A binder for this site on carboxylesterase 2 has a mixed surface to deal with. Greasy side chains sit beside acids, histidines and exposed backbone, much of it in loops. Covering the greasy parts can pay, but any polar group buried along the way gives up its water and needs a partner in return.

The target sequence is: MNITYLPCVEVEPTVSATATVIWLHGLGSNGHDFEAILPQLQLPRDMPVRFIFPHAASIPVTINGGAVMPAWYDIISLDVERKLNVDQLMHSAQRVIELIEREISRGIASDRIILAGFSQGGAVVYHAALCYSKPLAGLLALSTYFPTSNVIQYSEANRNIDIEIMHGSYDPVVVPKLGEMARDDLIAAGYHPQWRMYPMEHHVCLPQIKHIAQWITAQLA

The starting binder, a 67-residue miniprotein, is: MVETIKVTLTREEARALARLARKAMDEDEDPLIALKVYIQLSGYVGGEKEIYLTEKQIEYIIELISR

The two are predicted to dock like this:
């Protein structure tokens, strides 16, 4: 069986990788956006990590009048209900799972793989990580929400996964209430997410990048 | 299905447009077009940024820059 994987920006460490971070971008962006964060992370030299930044396919986006642009799933409304195409979200989550399986085939143990996502990409990695059948190292949810919390089939393999949720306190795109609802849904499902807020809008700030690096190091120690 | 034009912005251009669009979300009579432009420019802008704009959004941006 031949699988055509999502196209990705892949960044290899200077020595053979022993861990992988798969990091999804937000609406209308691409895999190069979060590639630029890597110089700021300054991960330990004795922890060689491969970074994989998949590119979302270009699809019609309803909230943008049907304009074709990179997106993991269609967004139908921007209100608190945040109506979206759930089938497309689950499809994108399956594409992420294919990348996880490829990393395993490349010799990375599943419990040394982190999924990270920003905004729309965060919603996808919530679904991918929490339904995945092998233990993962961690889940990093940035300025995002968990729209499939009531329909996902939670796996036992990741019932104790470390979940780090980070959000801007005055985010006008994904209002903090949506992040709080994701935290509360996870708690109700038996998870123990960490919740962090930063004085920012819909961004990733420098203090946050330092905390991300510390968190990644902890998950892979 | 509405066509878009891919526009490549330098880091400085993307950050500047994000600030203008963010301000317009608060000040314009119809903030939704500003929001749709802002969304593509939010997050981490550490280098060149590619955004996807409809003809109407391009016209809006030109007007916004001219203010």
């Amino acid at each position: 069986m031949n699988i055509t994987y999502l196209p990705c920006v892949e960044v290899e460490p200077t020595v053979s990788a022993t861990a992988t971070v798969i990091w999804l971008h937000g609406l209308g962006s691409n895999g190069h956006d979060f590639e630029a964060i890597l110089p700021q992370l300054q991960l330990p030299r004795d922890m060689p990590v491969r970074f994989i930044f998949p590119h979302a396919a270009s699809i019609p986006v309803t909230i943008n009048g049907g304009a074709v642009m990179p997106a993991w799933y269609d967004i139908i409304s921007l209100d608190v209900e945040r109506k979206l195409n759930v089938d497309q979200l689950m499809h994108s989550a399956q594409r992420v799972i294919e990348l996880i399986e490829r990393e395993i085939s490349r010799g990375i143990a599943s419990d040394r793989i982190i999924l990270a996502g920003f905004s729309q990409g965060g919603a996808v990695v919530y679904h991918a990580a929490l339904c995945y059948s092998k233990p993962l190292a961690g889940l990093l949810a940035l300025s995002t929400y968990f729209p499939t919390s009531n329909v996902i089939q939670y796996s036992e393999a990741n019932r104790n996964i470390d979940i780090e949720i980070m959000h801007g306190s005055y985010d006008p795109v994904v209002v903090p209430k949506l992040g709080e609802m994701a935290r509360d849904d996870l708690i109700a499902a038996g998870y123990h997410p960490q919740w962090r807020m930063y004085p920012m809008e819909h961004h990733v700030c420098l203090p946050q990048i330092k905390h991300i690096a510390q968190w990644i190091t902890a998950q892979l120690a | 299905m509405v066509e878009t034009i891919k526009v490549t912005l330098t880091r400085e251009e993307a950050r500047a447009l994000a600030r203008l669009a963010r301000k317009a979300m608060d000040e314009d009579e119809d903030p939704l077009i500003a929001l749709k432009v802002y969304i593509q420019l939010s997050g981490y802008v550490g280098g060149e940024k590619e955004i996807y704009l409809t003809e109407k959004q391009i016209e809006y941006i030109i007007e916004l820059i001219s203010r």

Every structure and verdict here reflects how a prediction model sees the interface, and none comes from a lab measurement. Each design makes a single swap in the running best.

We begin with T54S, in a binder loop where the threonine just grazes the target's A67. Predicted affinity after the swap turns out lower. Serine keeps no steady contact with the target, which suggests that threonine's methyl group is useful even at so light a touch. The starting design remains the running best.

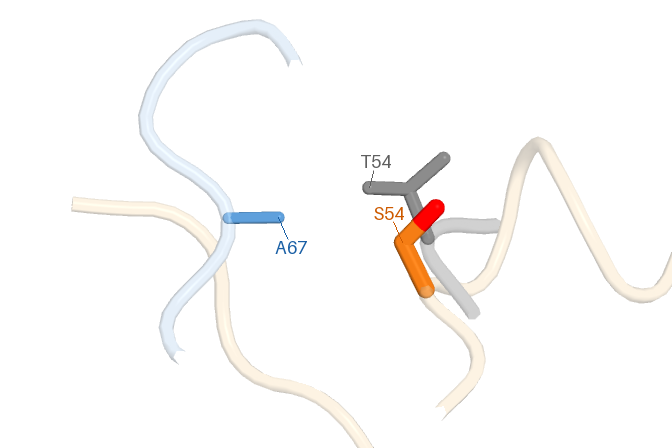
T54S beside the target's A67, with the old side chain in gray, the new one in orange and target residues in blue. These views use one predicted model apiece and draw its polar contacts as dashes; the discussion ignores those that don't recur across predictions.

G43R puts a long, positive side chain on a binder loop glycine whose backbone hydrogen-bonds to that of the target's H202. Think of it as a large downgrade to predicted binding. The arginine forms a salt bridge with the target's D33 and leans on F34 and F118, but the H202 bond goes, and the binder's Y44 loses the target's A36 and I209. Making room for the side chain seems to cost more than the salt bridge repays.

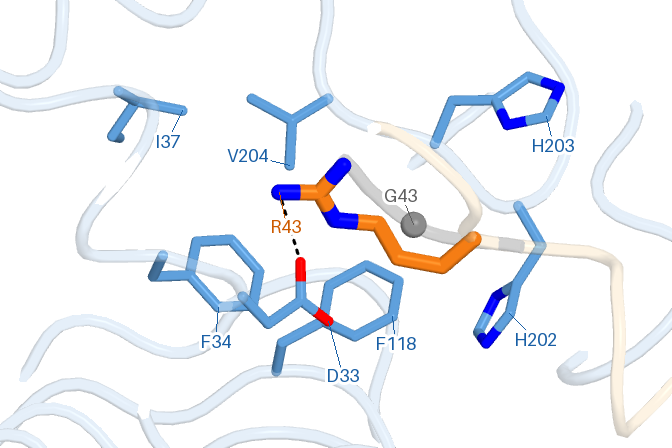
G43R with the target's D33, F34, F118 and H202.

G43D tries a shorter, negative side chain in place of the same backbone-bonded glycine. Set against the running best, its modelled affinity comes out far behind. The aspartate hydrogen-bonds to the target's S29 and touches F34 and F118, but sits near the like charge of D33. Again the H202 bond disappears and the binder's Y44 leaves A36. With both charges faring badly, crowding looks like the shared problem.

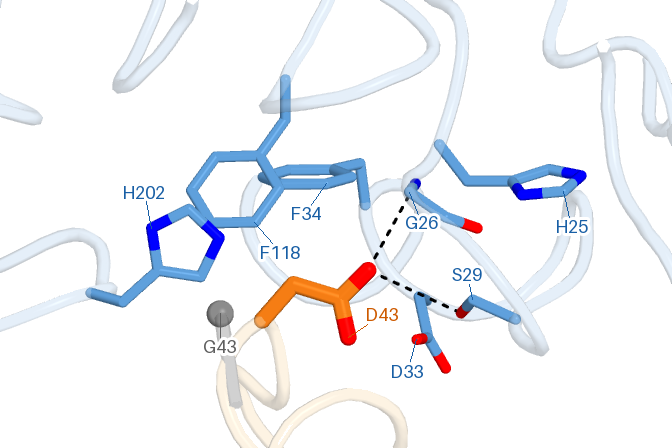
G43D with the target's S29, D33, F34, F118 and H202.

E48V changes a binder loop glutamate that has no lasting contact with the target. Computed affinity turns out higher. The valine makes no lasting contact either, so the interface offers no direct explanation, though removing a charge or restricting the loop might contribute. This design becomes the running best.

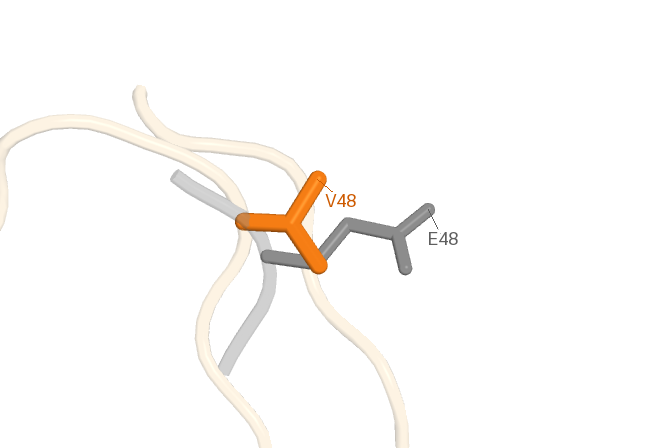
E48V, with no target residue near enough to be drawn.

Y44F removes the hydroxyl from a binder loop tyrosine that lies against the target's F34, A36, I37, V204 and I209. Count it as a downgrade to predicted binding. The phenylalanine leaves that hydrophobic patch and only brushes the target's D33, while the binder's V2 and T4 lose their hydrogen bonds to the target's backbone. The hydroxyl may help seat the ring, although no hydrogen bond of its own shows up.

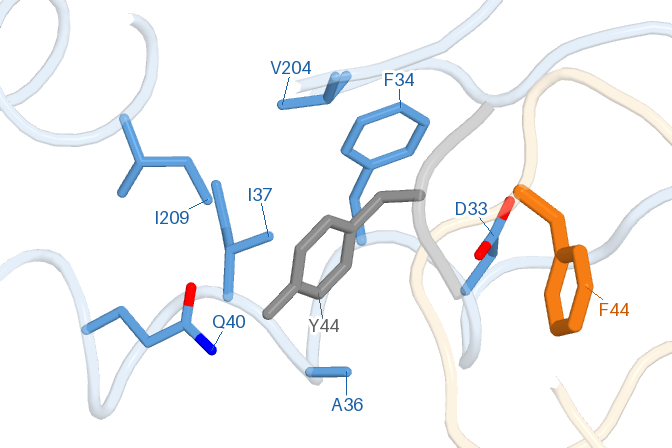
Y44F with the target's D33, F34, A36, I37, V204 and I209.

G46S adds a small side chain to another binder loop glycine, this one in faint contact with the target's A36. The variant's expected affinity falls far behind the running best. Serine touches A36 just as faintly, so the contacts don't explain the drop. Perhaps the loop needs a backbone shape that only glycine adopts easily.

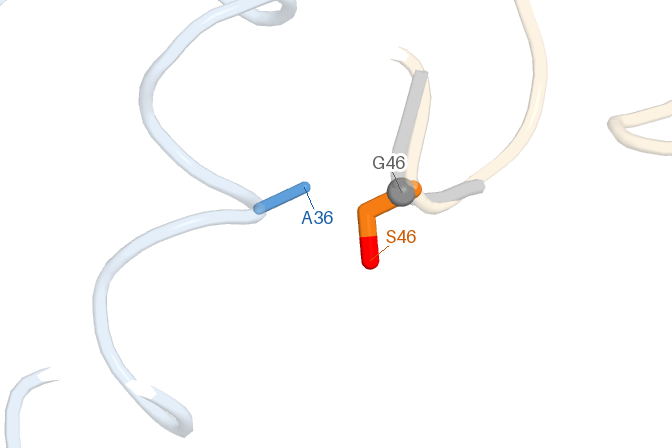
G46S next to the target's A36.

R22H moves us to the binder's first helix, where the arginine rests on the target's P172 and forms a salt bridge with E201. Modelled affinity following the swap turns out lower. Histidine still touches both, with a hydrogen bond replacing the salt bridge, and elsewhere the binder's V2 and K36 lose contacts. A short, mostly neutral ring may be a poor stand-in for a long, flexible cation.

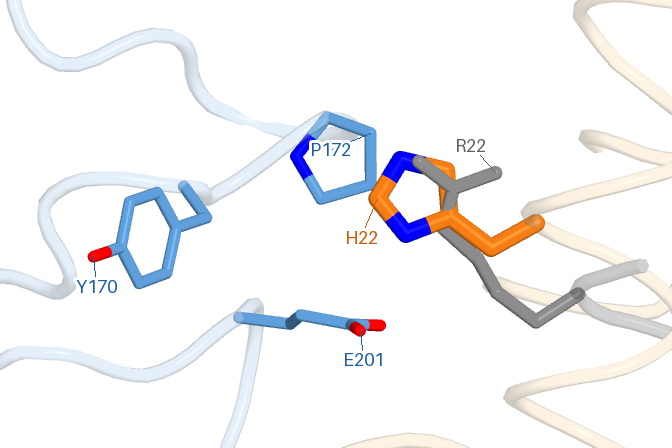
R22H with the target's Y170, P172 and E201.

Y44V puts a small branched side chain in place of the tyrosine that spans the target's patch from F34 to I209. Think of this as a major downgrade to computed binding. Valine holds on to the target's F34, I37 and V204 but misses A36 and I209, and the binder's V2 loses its hold on the target's G66. Taken with phenylalanine, this suggests that greasiness alone is not enough and that tyrosine's full reach matters.

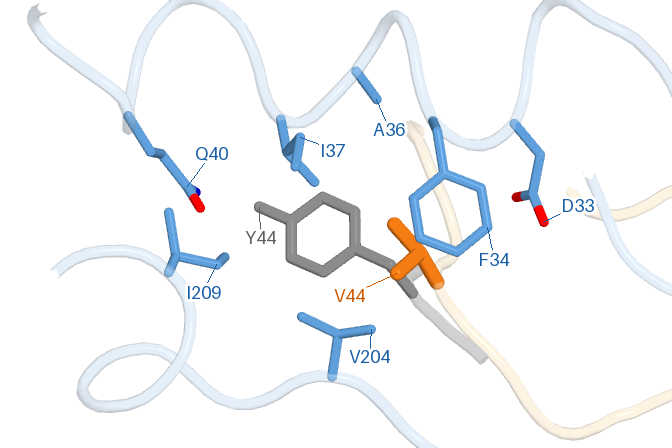
Y44V with the target's F34, A36, I37, V204 and I209.

I33P places a proline in the binder's second helix, at an isoleucine with no steady target contact. Against the running best, its predicted affinity comes out ahead. The proline stays clear of the target too, but the binder's T54 settles onto the target's A67 and the binder's L35 leaves the target's L78. The effect is presumably indirect, perhaps a small shift in how the helix sits. The running best now carries E48V and I33P.

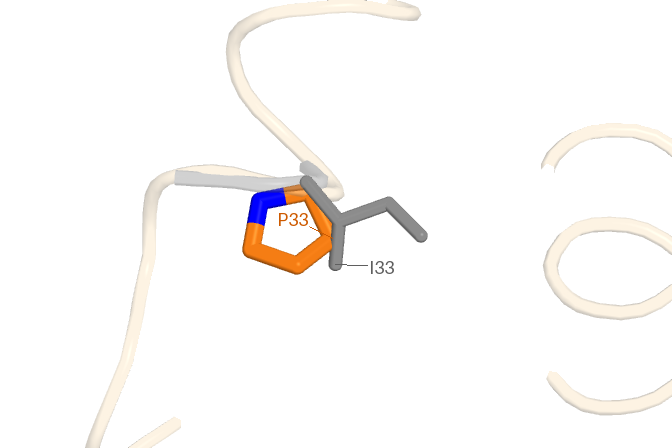
I33P, with no target residue close enough to show.

R22H returns on this new background, where the binder's arginine still pairs with the target's E201. Expected affinity turns out much lower. Histidine again touches the target's P172 and hydrogen-bonds to E201, while the binder's Y38 loses its bond to H203 and T54 comes off A67. Losing on both backgrounds suggests that histidine itself is the poor fit.

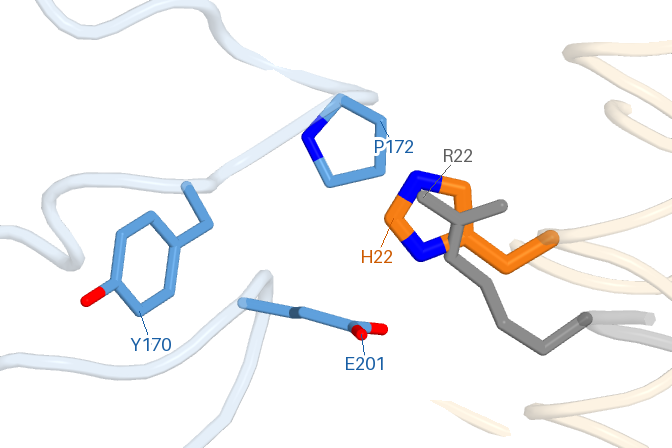
R22H on the I33P background, with the target's Y170, P172 and E201.

S42Y enlarges a binder loop serine that sits against the target's H202. Read it as a steep downgrade to predicted binding. The tyrosine reaches the target's G26, S29, D33, F34 and F118 as well as H202, and hydrogen-bonds to D33 and the backbone of G26. Meanwhile the binder's Y52 and T54 lose the target's M69 and A67. Wedging in a ring probably disturbs the wider fit, however rich its local contacts look.

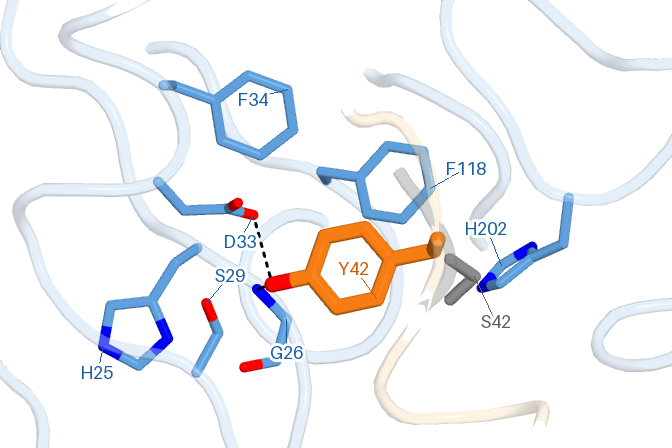
S42Y with the target's G26, S29, D33, F34, F118 and H202.

K36M changes a lysine in the binder's second helix that lies along the target's N64 and hydrogen-bonds to the backbone of I63. Its modelled affinity comes out ahead of the running best. Methionine gives up the hydrogen bond and nestles against both I63 and N64. It probably gains by offering similar length with no charge to strip of water. K36M joins the running best.

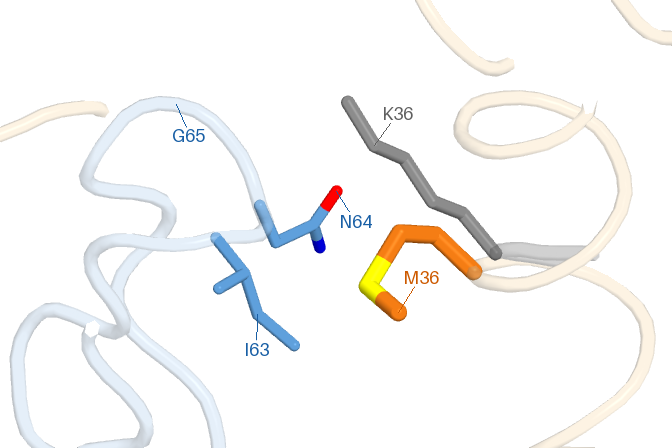
K36M with the target's I63, N64 and G65.

S42T adds just a methyl group to the binder serine beside the target's H202. Predicted affinity turns out essentially unchanged. Threonine keeps the same contact, so this spot appears to have room for a little extra bulk, if not for a ring. The running best keeps its serine.

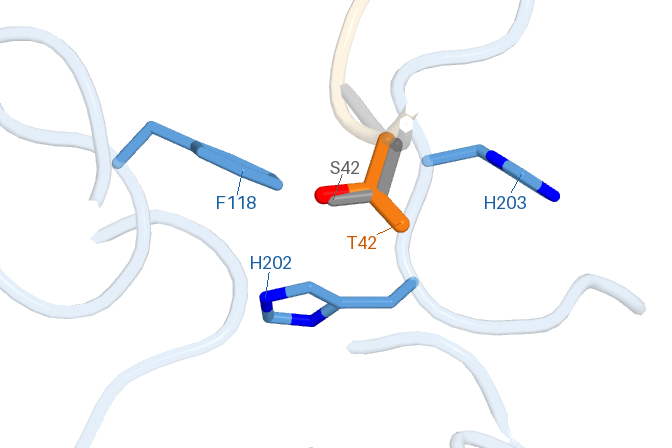
S42T with the target's F118, H202 and H203.

M36E puts an acid where the binder's methionine rests on the target's I63 and N64. Think of it as a large downgrade to computed binding. The whole binder takes a different pose, with the glutamate against the target's L206. A negative charge is likely unwelcome at the original spot, since it cannot match methionine's greasy packing or donate a hydrogen bond as lysine did.

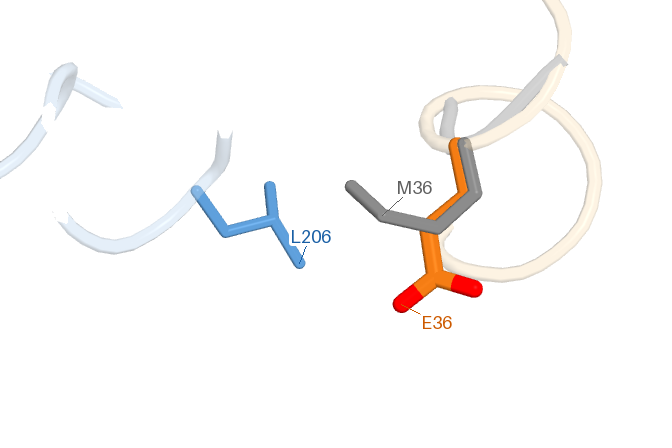
M36E with the target's L206, the old binder laid onto the new pose.

G43K revisits the binder glycine, whose backbone now bonds to that of both H202 and V204 on the target. The variant's expected affinity comes out behind the running best. Lysine forms a salt bridge with the target's D33, touches F118 and keeps the H202 bond, which may be why it suffers less than arginine or aspartate. Still, the V204 bond goes and the binder's Y44 slips off F34 and A36. Every side chain tried here unsettles that tyrosine.

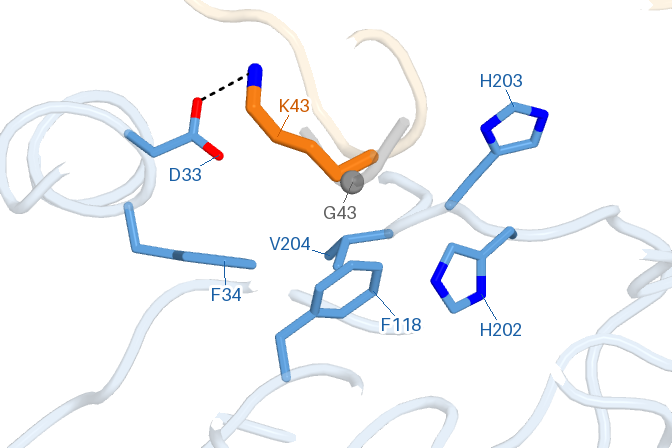
G43K with the target's D33, F34, F118, H202 and V204.

R22K swaps one cation for another at the binder position that touches the target's P172 and pairs with E201. Predicted affinity turns out about the same. Lysine lies against both residues without a steady salt bridge, so that bridge seems dispensable. Length and positive charge, which lysine shares with arginine and histidine largely lacks, may matter more. The arginine stays.

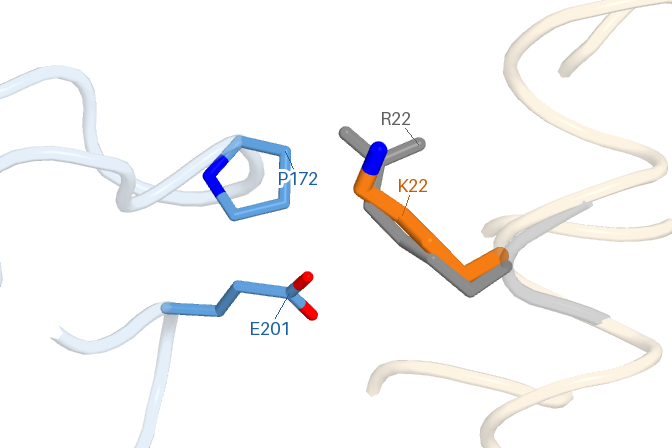
R22K with the target's P172 and E201.

The best design overall is the one that added K36M to E48V and I33P. It is predicted to bind far better than the start, and its interface is modelled with confidence.

Its sequence is: MVETIKVTLTREEARALARLARKAMDEDEDPLPALMVYIQLSGYVGGVKEIYLTEKQIEYIIELISR

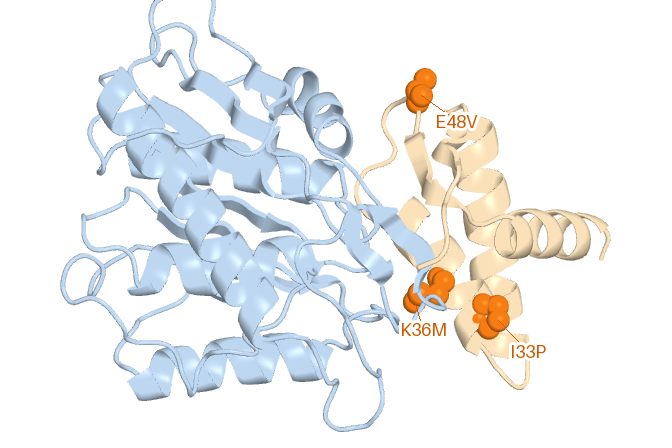
The final complex, with the target in pale blue, the binder in pale orange and the side chains that differ from the start as orange spheres.

So what does this target want? The predictions favor a compact binder loop against the target's H202 and V204, with serine or threonine at 42, glycine at 43 to make the backbone hydrogen bonds, and glycine at 46. They favor tyrosine at binder position 44 to span the target's F34, A36, I37 and I209. Binder position 36 does best with uncharged methionine against the target's I63 and N64, and position 22 with arginine or lysine beside P172 and E201. Threonine at 54, valine at 48 and proline at 33 are also preferred, the last two without touching the target.

The binder's V2 and T4 along the target's G66 to V68, and its Y38 and I39 on V173, also carry the modelled interface, though no swap tests them. The predictions argue against histidine at binder position 22, an acid at 36, a smaller hydrophobe at 44, and bulky or charged side chains pushed from 42 or 43 toward the target's D33, even when they pick up new bonds there.